Scientist: The target is a SnoaL-like domain-containing protein from an unclassified Phenylobacterium, possibly just one domain of it: MSAAENKRLMQTAFEALGRGDSRPYLDLLDDDFTFTITGQTPWSRTIAGKAAVRRELFGPLFAQFADQYTAQLVNLIAEGDTVVVEHRGCVTTKGGKLYNNEYCLVCRLENGKLKSVKEYADSLLVDRVLDPPPWAQAEGSA

The starting design is an 87-residue minibinder: MELRSASEAVSALNRLIDNAEDPRRREAKAERLDQVLDYFEENPINDQLIDELEYEAIDLSDSSPLAREIKREILEAVARIRRKRRQ

In silico complex, binder last:
């Protein structure tokens, strides 16, 4: 698919995600989808496989949110099979903290499916605001 | 045992799904599933988590009676939660 078509798919998905509707984004995921959170936070790792990403990242993360996650799509840059998404999130956690990170997502597409996302974001905000994921909480208990 | 947070409910659900092909302890698993779904129905959860629950259920195998029960029960709970929100 062309870079322009990849850009339109990602724009549609992230606009829906910004309204709190994850389904267009979830429909894009390839079975072999991988998600990488960069940095050195308790959340930072590469998770391989769509089912594993849902179980280990999406579920645990969204379970921490008290209200609807909203996103402001700032920019989309597409070349070849790559789309770079810049967006700002906004949500309140169940602990009452504002989680308003800024993201740069390097996304790769093949045949209209999202193969990978590599997330760059503010790790200090993650550390201050989010609880560790369940699979890391034994270490993060304090 | 008692679920105190959405994070605990999600973790419990993931364990049920991971063990859906194992028929042992079916009554205990069914009771746990009820507790998890009651938590999601009785407590506020965001739309993104509801979408995750739906998509996990859609992807569940139909290969065992327990997997089919878990799939059905999740989809029915999601439908109830969404109806309540539209009102």

Where does it sit?

Colleague: Its first and third helices, and the loop before the third, lie against a mostly helical patch of the target. That patch offers nonpolar Phe58, Phe62 and Ala63, charged Arg23, Arg54 and Arg55, and a loop around Gln68. All structures and binding outcomes here are computed, with no experiment behind them.

Scientist: Take the starting design as the reference, and let mutations refer to the binder. What about Glu21Gln/Asp62Pro, in helix 1 and a loop? Neither original residue steadily touches the target.

Colleague: The mutant is predicted to bind better and becomes the reference. The new residues make no steady contact either, so any effect is presumably indirect. Elsewhere, binder Glu52 gains a salt bridge to target Arg54 and binder Gln48 a hydrogen bond to target Gly20's backbone, while binder Asp51 loses one to target Ser22.

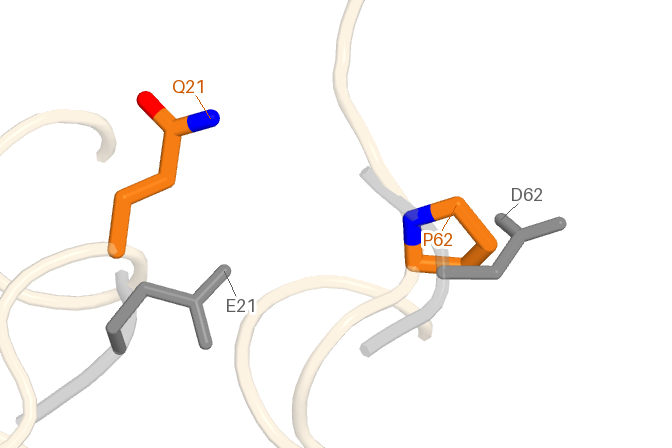
Glu21Gln/Asp62Pro, with old side chains gray and new ones orange; target residues, blue in these close-ups, are too distant to appear. In every panel, a dashed line is a polar contact in that particular model; the text counts only contacts that most of the models share.

Scientist: And Asn14Pro/Asp18Glu in helix 1? Both hold target Arg55, Asn14 by a hydrogen bond to its backbone and Asp18 by a salt bridge.

Colleague: Predicted affinity is far lower, and the binder has no reliable placement. Proline lacks asparagine's amide and tends to disrupt helices, while glutamate moves the charge outward. Either could matter.

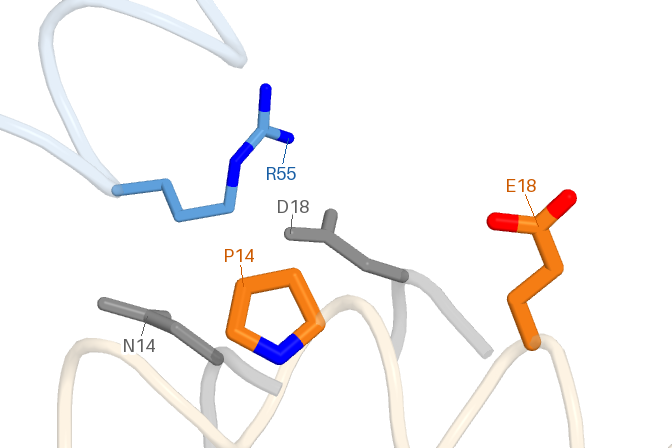
Asn14Pro/Asp18Glu beside target Arg55.

Scientist: What of Gln48Asn/Leu49Gln in helix 3? Gln48 hydrogen-bonds to the backbone of target Gly20 and Tyr69, and Leu49 rests on target Phe62 and Ala63.

Colleague: This mutant is predicted to bind much worse, with no trustworthy arrangement of the complex. Asparagine may be too short to span those backbone groups, and glutamine puts a polar group against a greasy surface.

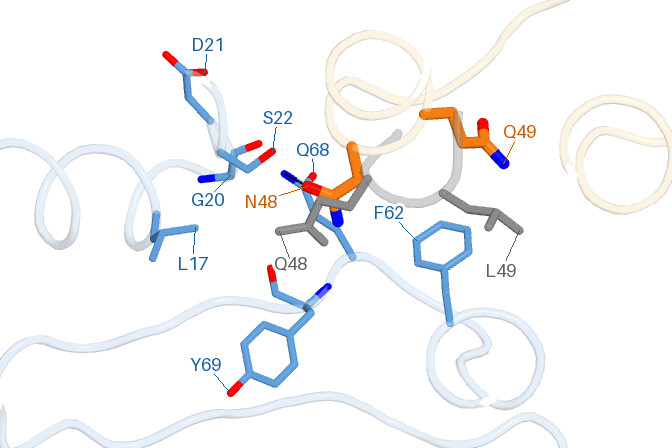
Gln48Asn/Leu49Gln with target Gly20, Phe62, Gln68 and Tyr69.

Scientist: Then Arg15Ala/Leu49Ile? Arg15, in helix 1, has no steady target contact, while Leu49 has that nonpolar seat.

Colleague: Predicted affinity drops sharply, and the docking is uncertain. Isoleucine is still hydrophobic but branches nearer the backbone, so shape may matter at 49. An indirect cost of losing Arg15 remains possible.

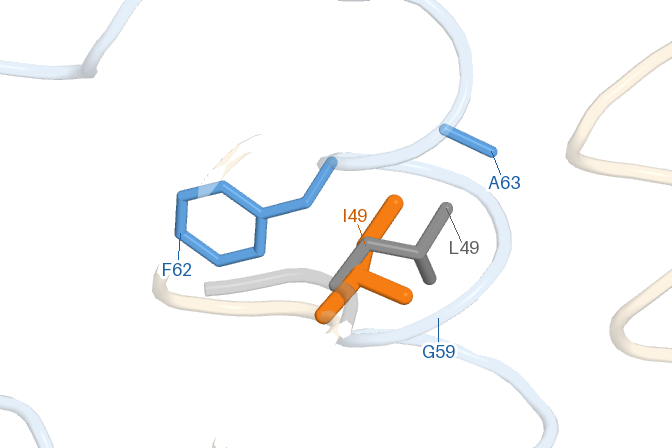
Leu49Ile near target Gly59, Phe62 and Ala63.

Scientist: How about Leu49His/Tyr55Phe? Besides Leu49's contacts, this involves Tyr55 in helix 3, which lies against target Arg23, Leu26 and Arg54 and hydrogen-bonds to target Asp27 and the Arg23 backbone.

Colleague: It is predicted to bind far worse, without a dependable binding position. Histidine's polar ring may fit leucine's place poorly, and phenylalanine lacks the hydrogen-bonding hydroxyl.

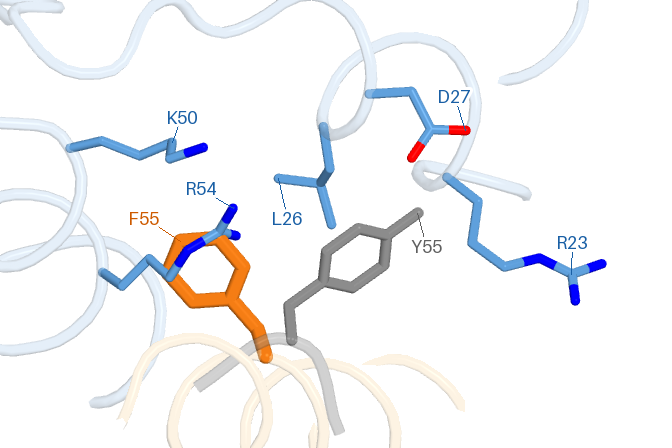
Tyr55Phe, overlaid on the earlier pose, with target Arg23, Leu26, Asp27 and Arg54.

Scientist: And Asn46Leu/Asp47Ser, where the loop enters helix 3? Asn46 hydrogen-bonds to the backbone of target Phe62 and Phe65, and Asp47 to target Gln68.

Colleague: Much lower predicted affinity, and no convincing complex. Leucine's side chain cannot make hydrogen bonds, which probably leaves those backbone groups unsatisfied. Serine may also offer Gln68 less.

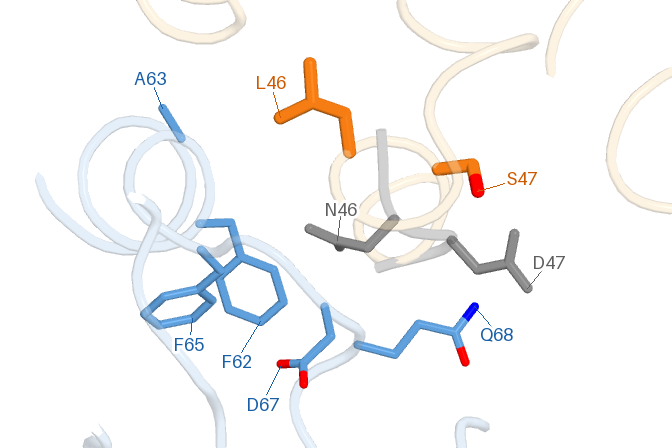
Asn46Leu/Asp47Ser with target Phe62, Phe65 and Gln68.

Scientist: What about Pro44Gln/Asp59Tyr? Pro44, in that loop, has a backbone hydrogen bond to target Lys94. Asp59, in helix 3, forms a salt bridge with target Arg54.

Colleague: The mutant is predicted to bind far worse, and its position is unresolved. Tyrosine removes the charge facing Arg54, and losing proline may loosen the loop. I cannot separate the effects.

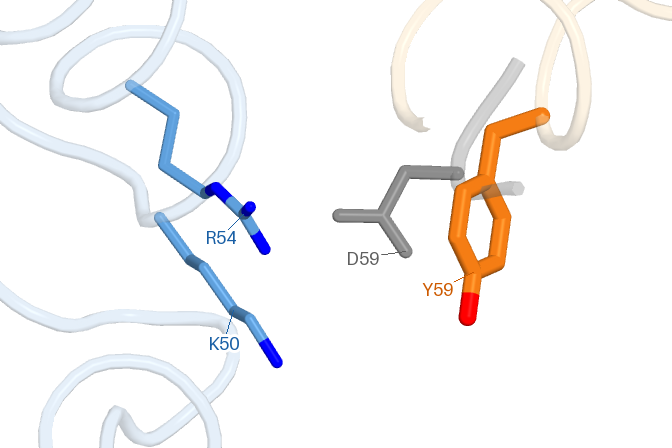
Asp59Tyr beside target Lys50 and Arg54.

Scientist: Asn14Gln/Asn46Glu? Both asparagines hydrogen-bond to target backbone, Asn14 at Arg55 and Asn46 at Phe62 and Phe65.

Colleague: Predicted affinity falls steeply, with no clear way of docking. Both replacements are longer, and glutamate cannot donate a hydrogen bond to a backbone carbonyl, so reach and chemistry are both suspects.

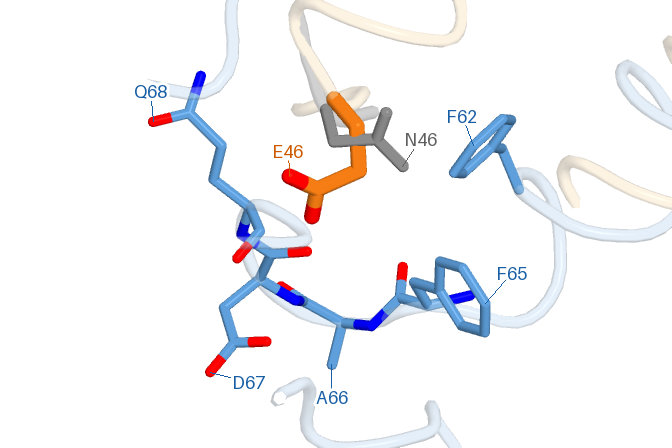
Asn46Glu with target Phe62, Phe65 and Gln68.

Scientist: And Asn46His/Tyr55Ala? That changes the same loop asparagine, plus the tyrosine lying across target Arg23, Leu26, Asp27 and Arg54.

Colleague: It is predicted to bind much worse, and the binder cannot be placed with confidence. Alanine gives up the ring's surface. Leucine, glutamate and histidine at 46 all accompany large losses, suggesting a need for a compact amide, though none is tested alone.

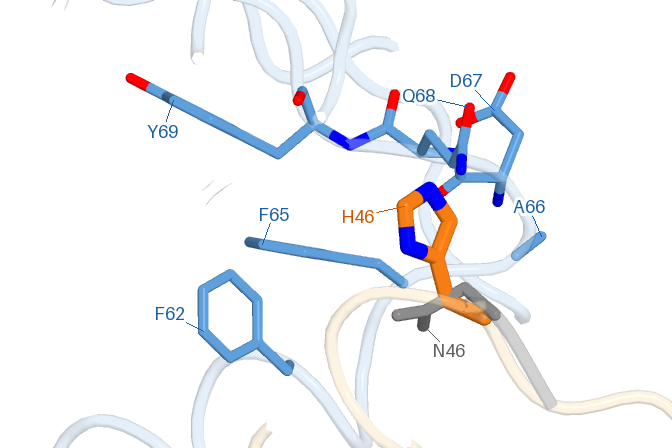
Asn46His, overlaid on the earlier pose, near target Phe62, Phe65 and Gln68.

Scientist: What happens with Gln35Glu/Asn43Glu, in helix 2 and the following loop? Neither position has a steady target contact.

Colleague: Predicted affinity is lower. The glutamates stay clear of the target too. Binder Val10 loses contact with target Pro60, while binder Asp51 regains its bond to target Ser22. These shifts offer no clear explanation, though the added negative charge might contribute.

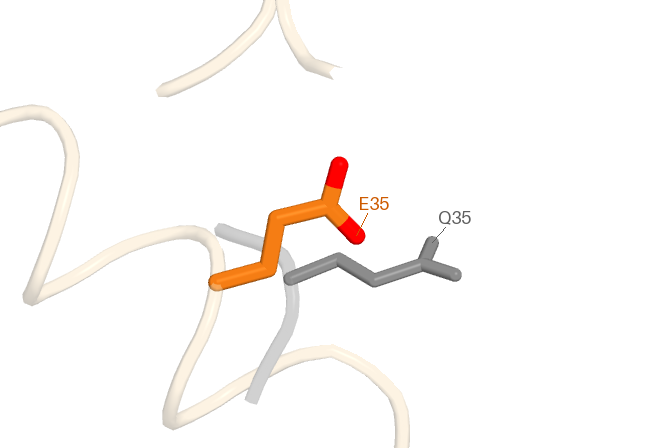
Gln35Glu, with no target residue near enough to show.

Scientist: And Glu54Gln/Ser61Pro, in helix 3 and the loop after it? These also lack steady contacts.

Colleague: This one is predicted to bind better, so it is the new reference. Neither replacement engages the target, but binder Gln48 adds a hydrogen bond to target Ser22. A stiffer loop or less negative charge could help indirectly.

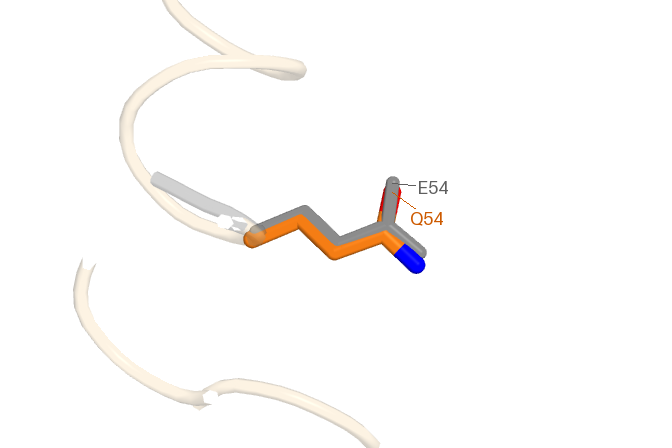
Glu54Gln, with no target residue within drawing range.

Scientist: How about Asp51Glu/Leu53Ile in helix 3? Asp51 touches target Arg23 but sits near the like charge of target Asp21. Leu53 has no steady contact.

Colleague: Predicted affinity is higher, and both mutations join the reference. Glu51 keeps the Arg23 contact without the close approach to Asp21, while Ile53 stays off the target. Binder Leu49 and Glu52 now reach target Gly59, although binder Asn14 loses its hydrogen bond and binder Tyr55 leaves target Leu26. Eased repulsion is plausible, but Ile53 may share the credit.

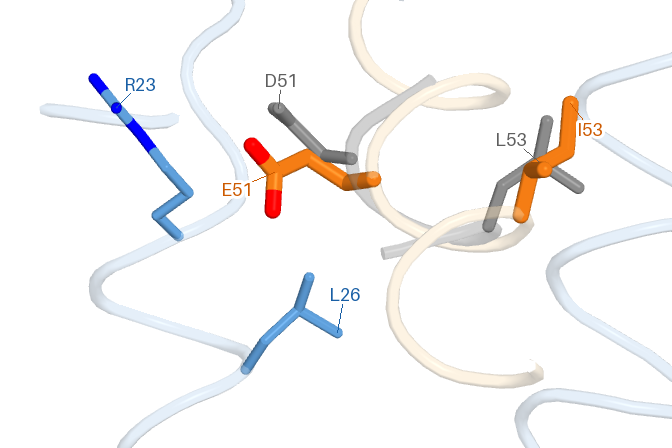
Asp51Glu/Leu53Ile with target Arg23 and Leu26.

Scientist: Then Glu8Gln/Glu27Ala, in helix 1 and a loop? Neither glutamate steadily meets the target.

Colleague: Predicted affinity is about the same, so the reference stays. The replacements make no steady contacts either. Removing negative charge does not seem to be enough by itself.

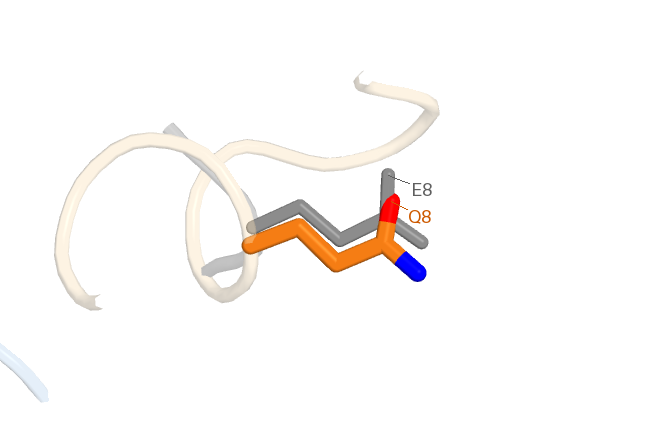
Glu8Gln, with no target residue close enough to draw.

Scientist: And Glu8Gln/Glu56Thr? Glu8 is off the interface, while Glu56, in helix 3, leans on target Arg55.

Colleague: The predicted affinity is essentially unchanged, and neither mutation is kept. Thr56 only grazes Arg55, while binder Asn14 recovers its hydrogen bond to that arginine's backbone. Glu56's contact may be dispensable, or the changes may offset each other.

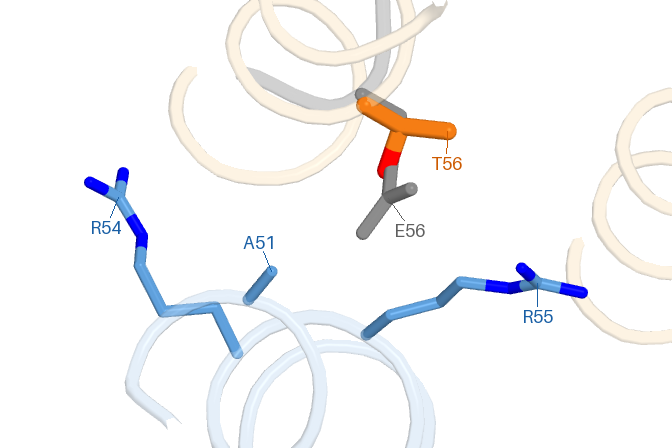
Glu56Thr near target Ala51, Arg54 and Arg55.

Scientist: What about Ser7Asp/Glu56Gln? Ser7, in helix 1, just brushes target Ala63 and Gln64, and Glu56 has that Arg55 contact.

Colleague: The mutant is predicted to bind far worse. Gln56 still lies against Arg55, Asp7 only skims target Pro60, Ala63 and Gln64, and binder Gln48 loses its bond to target Ser22. Since threonine is tolerated at 56, I suspect the new charge at 7, but the contacts hardly explain so large a drop.

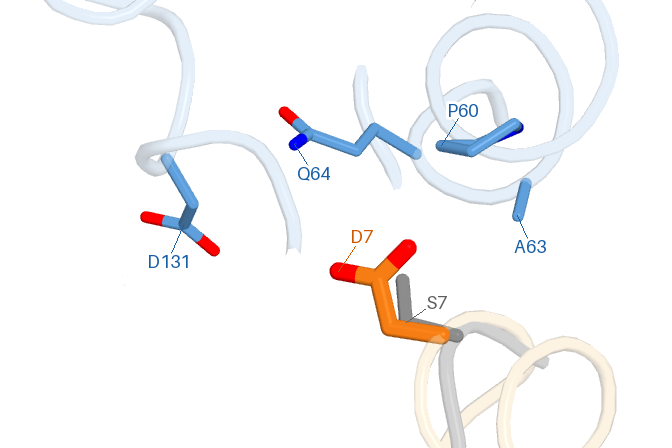
Ser7Asp near target Pro60, Ala63, Gln64 and Asp131.

Scientist: And Ser7Tyr/Tyr55Phe? Ser7 makes those light contacts, and in this reference Tyr55 rests on target Ala51 and Arg54.

Colleague: Predicted affinity is lower. Tyr7 reaches target Pro134 and hydrogen-bonds to target Gln137, while Phe55 keeps tyrosine's contacts and adds target Lys50. Extra contact need not mean a better fit: bulk at 7 or the missing hydroxyl at 55 may carry a cost.

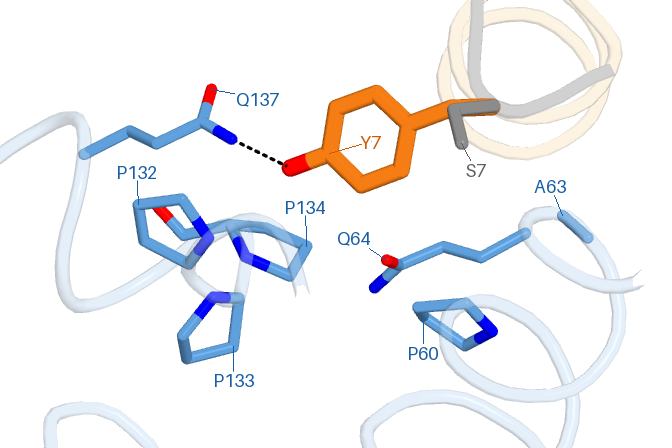
Ser7Tyr with target Ala63, Gln64, Pro134 and Gln137.

Scientist: What of Leu49Met/Tyr55Trp? Leu49 now sits against target Gly59, Phe62 and Ala63, and Tyr55 against target Ala51 and Arg54.

Colleague: It is predicted to bind much worse, with no reliable placement. Methionine is longer and more flexible, and tryptophan bulkier. Together with the glutamine, isoleucine and histidine mutants, this suggests that 49 needs leucine's particular shape, though each includes another mutation.

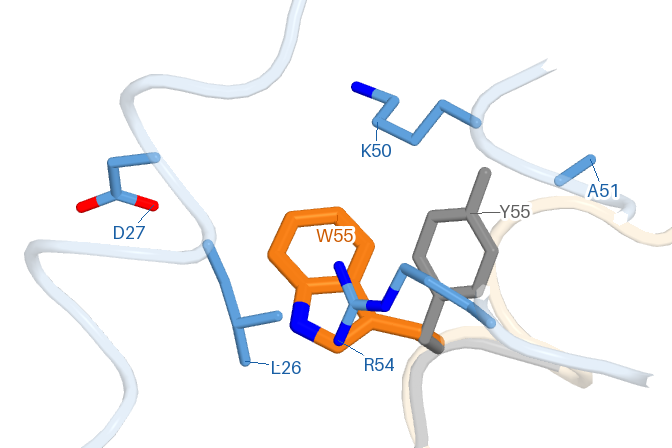
Tyr55Trp, overlaid on the earlier pose, with target Leu26, Lys50, Ala51 and Arg54.

Scientist: And Gln48Asn/Glu52Phe? Gln48 hydrogen-bonds to target Gly20, Ser22 and Tyr69. Glu52, also in helix 3, lies along target Phe58, Gly59 and Phe62 and salt-bridges to target Arg54.

Colleague: Predicted affinity is far lower. Asn48 bonds to target Gln68 and Tyr69 but misses Gly20 and Ser22. Phe52 touches Arg54 and Gly59, forfeiting the salt bridge and the contacts with both phenylalanines. Binder Leu49 also slips off target Gly59 and Ala63. Shorter reach and lost charge probably both contribute.

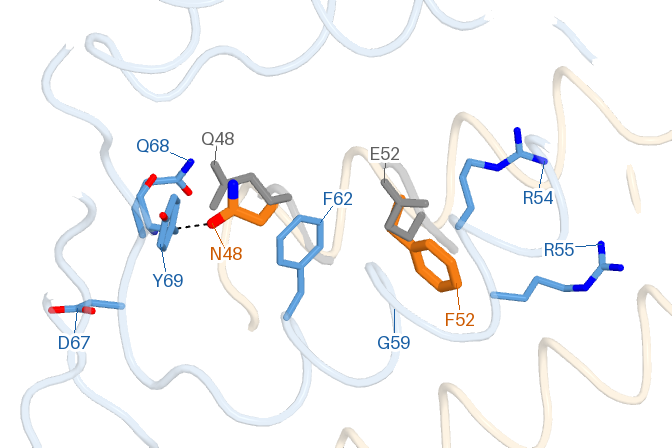
Gln48Asn/Glu52Phe with target Arg54, Gly59, Phe62, Gln68 and Tyr69.

Scientist: Which design comes out best overall?

Colleague: The one carrying Glu21Gln/Asp51Glu/Leu53Ile/Glu54Gln/Ser61Pro/Asp62Pro. It is predicted to bind far better than the start, with a confidently modelled interface. Its sequence is: MELRSASEAVSALNRLIDNAQDPRRREAKAERLDQVLDYFEENPINDQLIEEIQYEAIDLPPSSPLAREIKREILEAVARIRRKRRQ

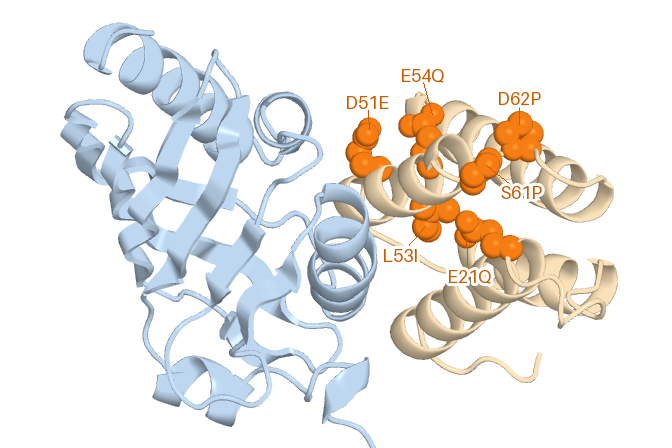
The final complex, with the target pale blue, the binder pale orange and side chains that differ from the start as orange spheres.

Scientist: So what does this target want from a binder?

Colleague: The predictions favor keeping the binder's central contacts intact. That means a compact amide, Asn46, for the backbone of target Phe62 and Phe65, and a longer one, Gln48, spanning target Gly20, Ser22 and Tyr69. Leu49 supplies a nonpolar fit against target Phe62 and Ala63. Binder Asp18 and Glu52 provide acids for target Arg55 and Arg54, respectively, with the ring of binder Tyr55 also against Arg54. Binder Asn14, Pro44 and Asp47 support the edges.

The predicted gains come from glutamate at 51 and changes away from the target, including loop prolines. Because mutations come in pairs, the individual assignments are inferences. Still, the predictions favor avoiding charge or bulk at binder position 7, added acids at 35 and 43, and even conservative-looking swaps at 46, 48, 49 and 55.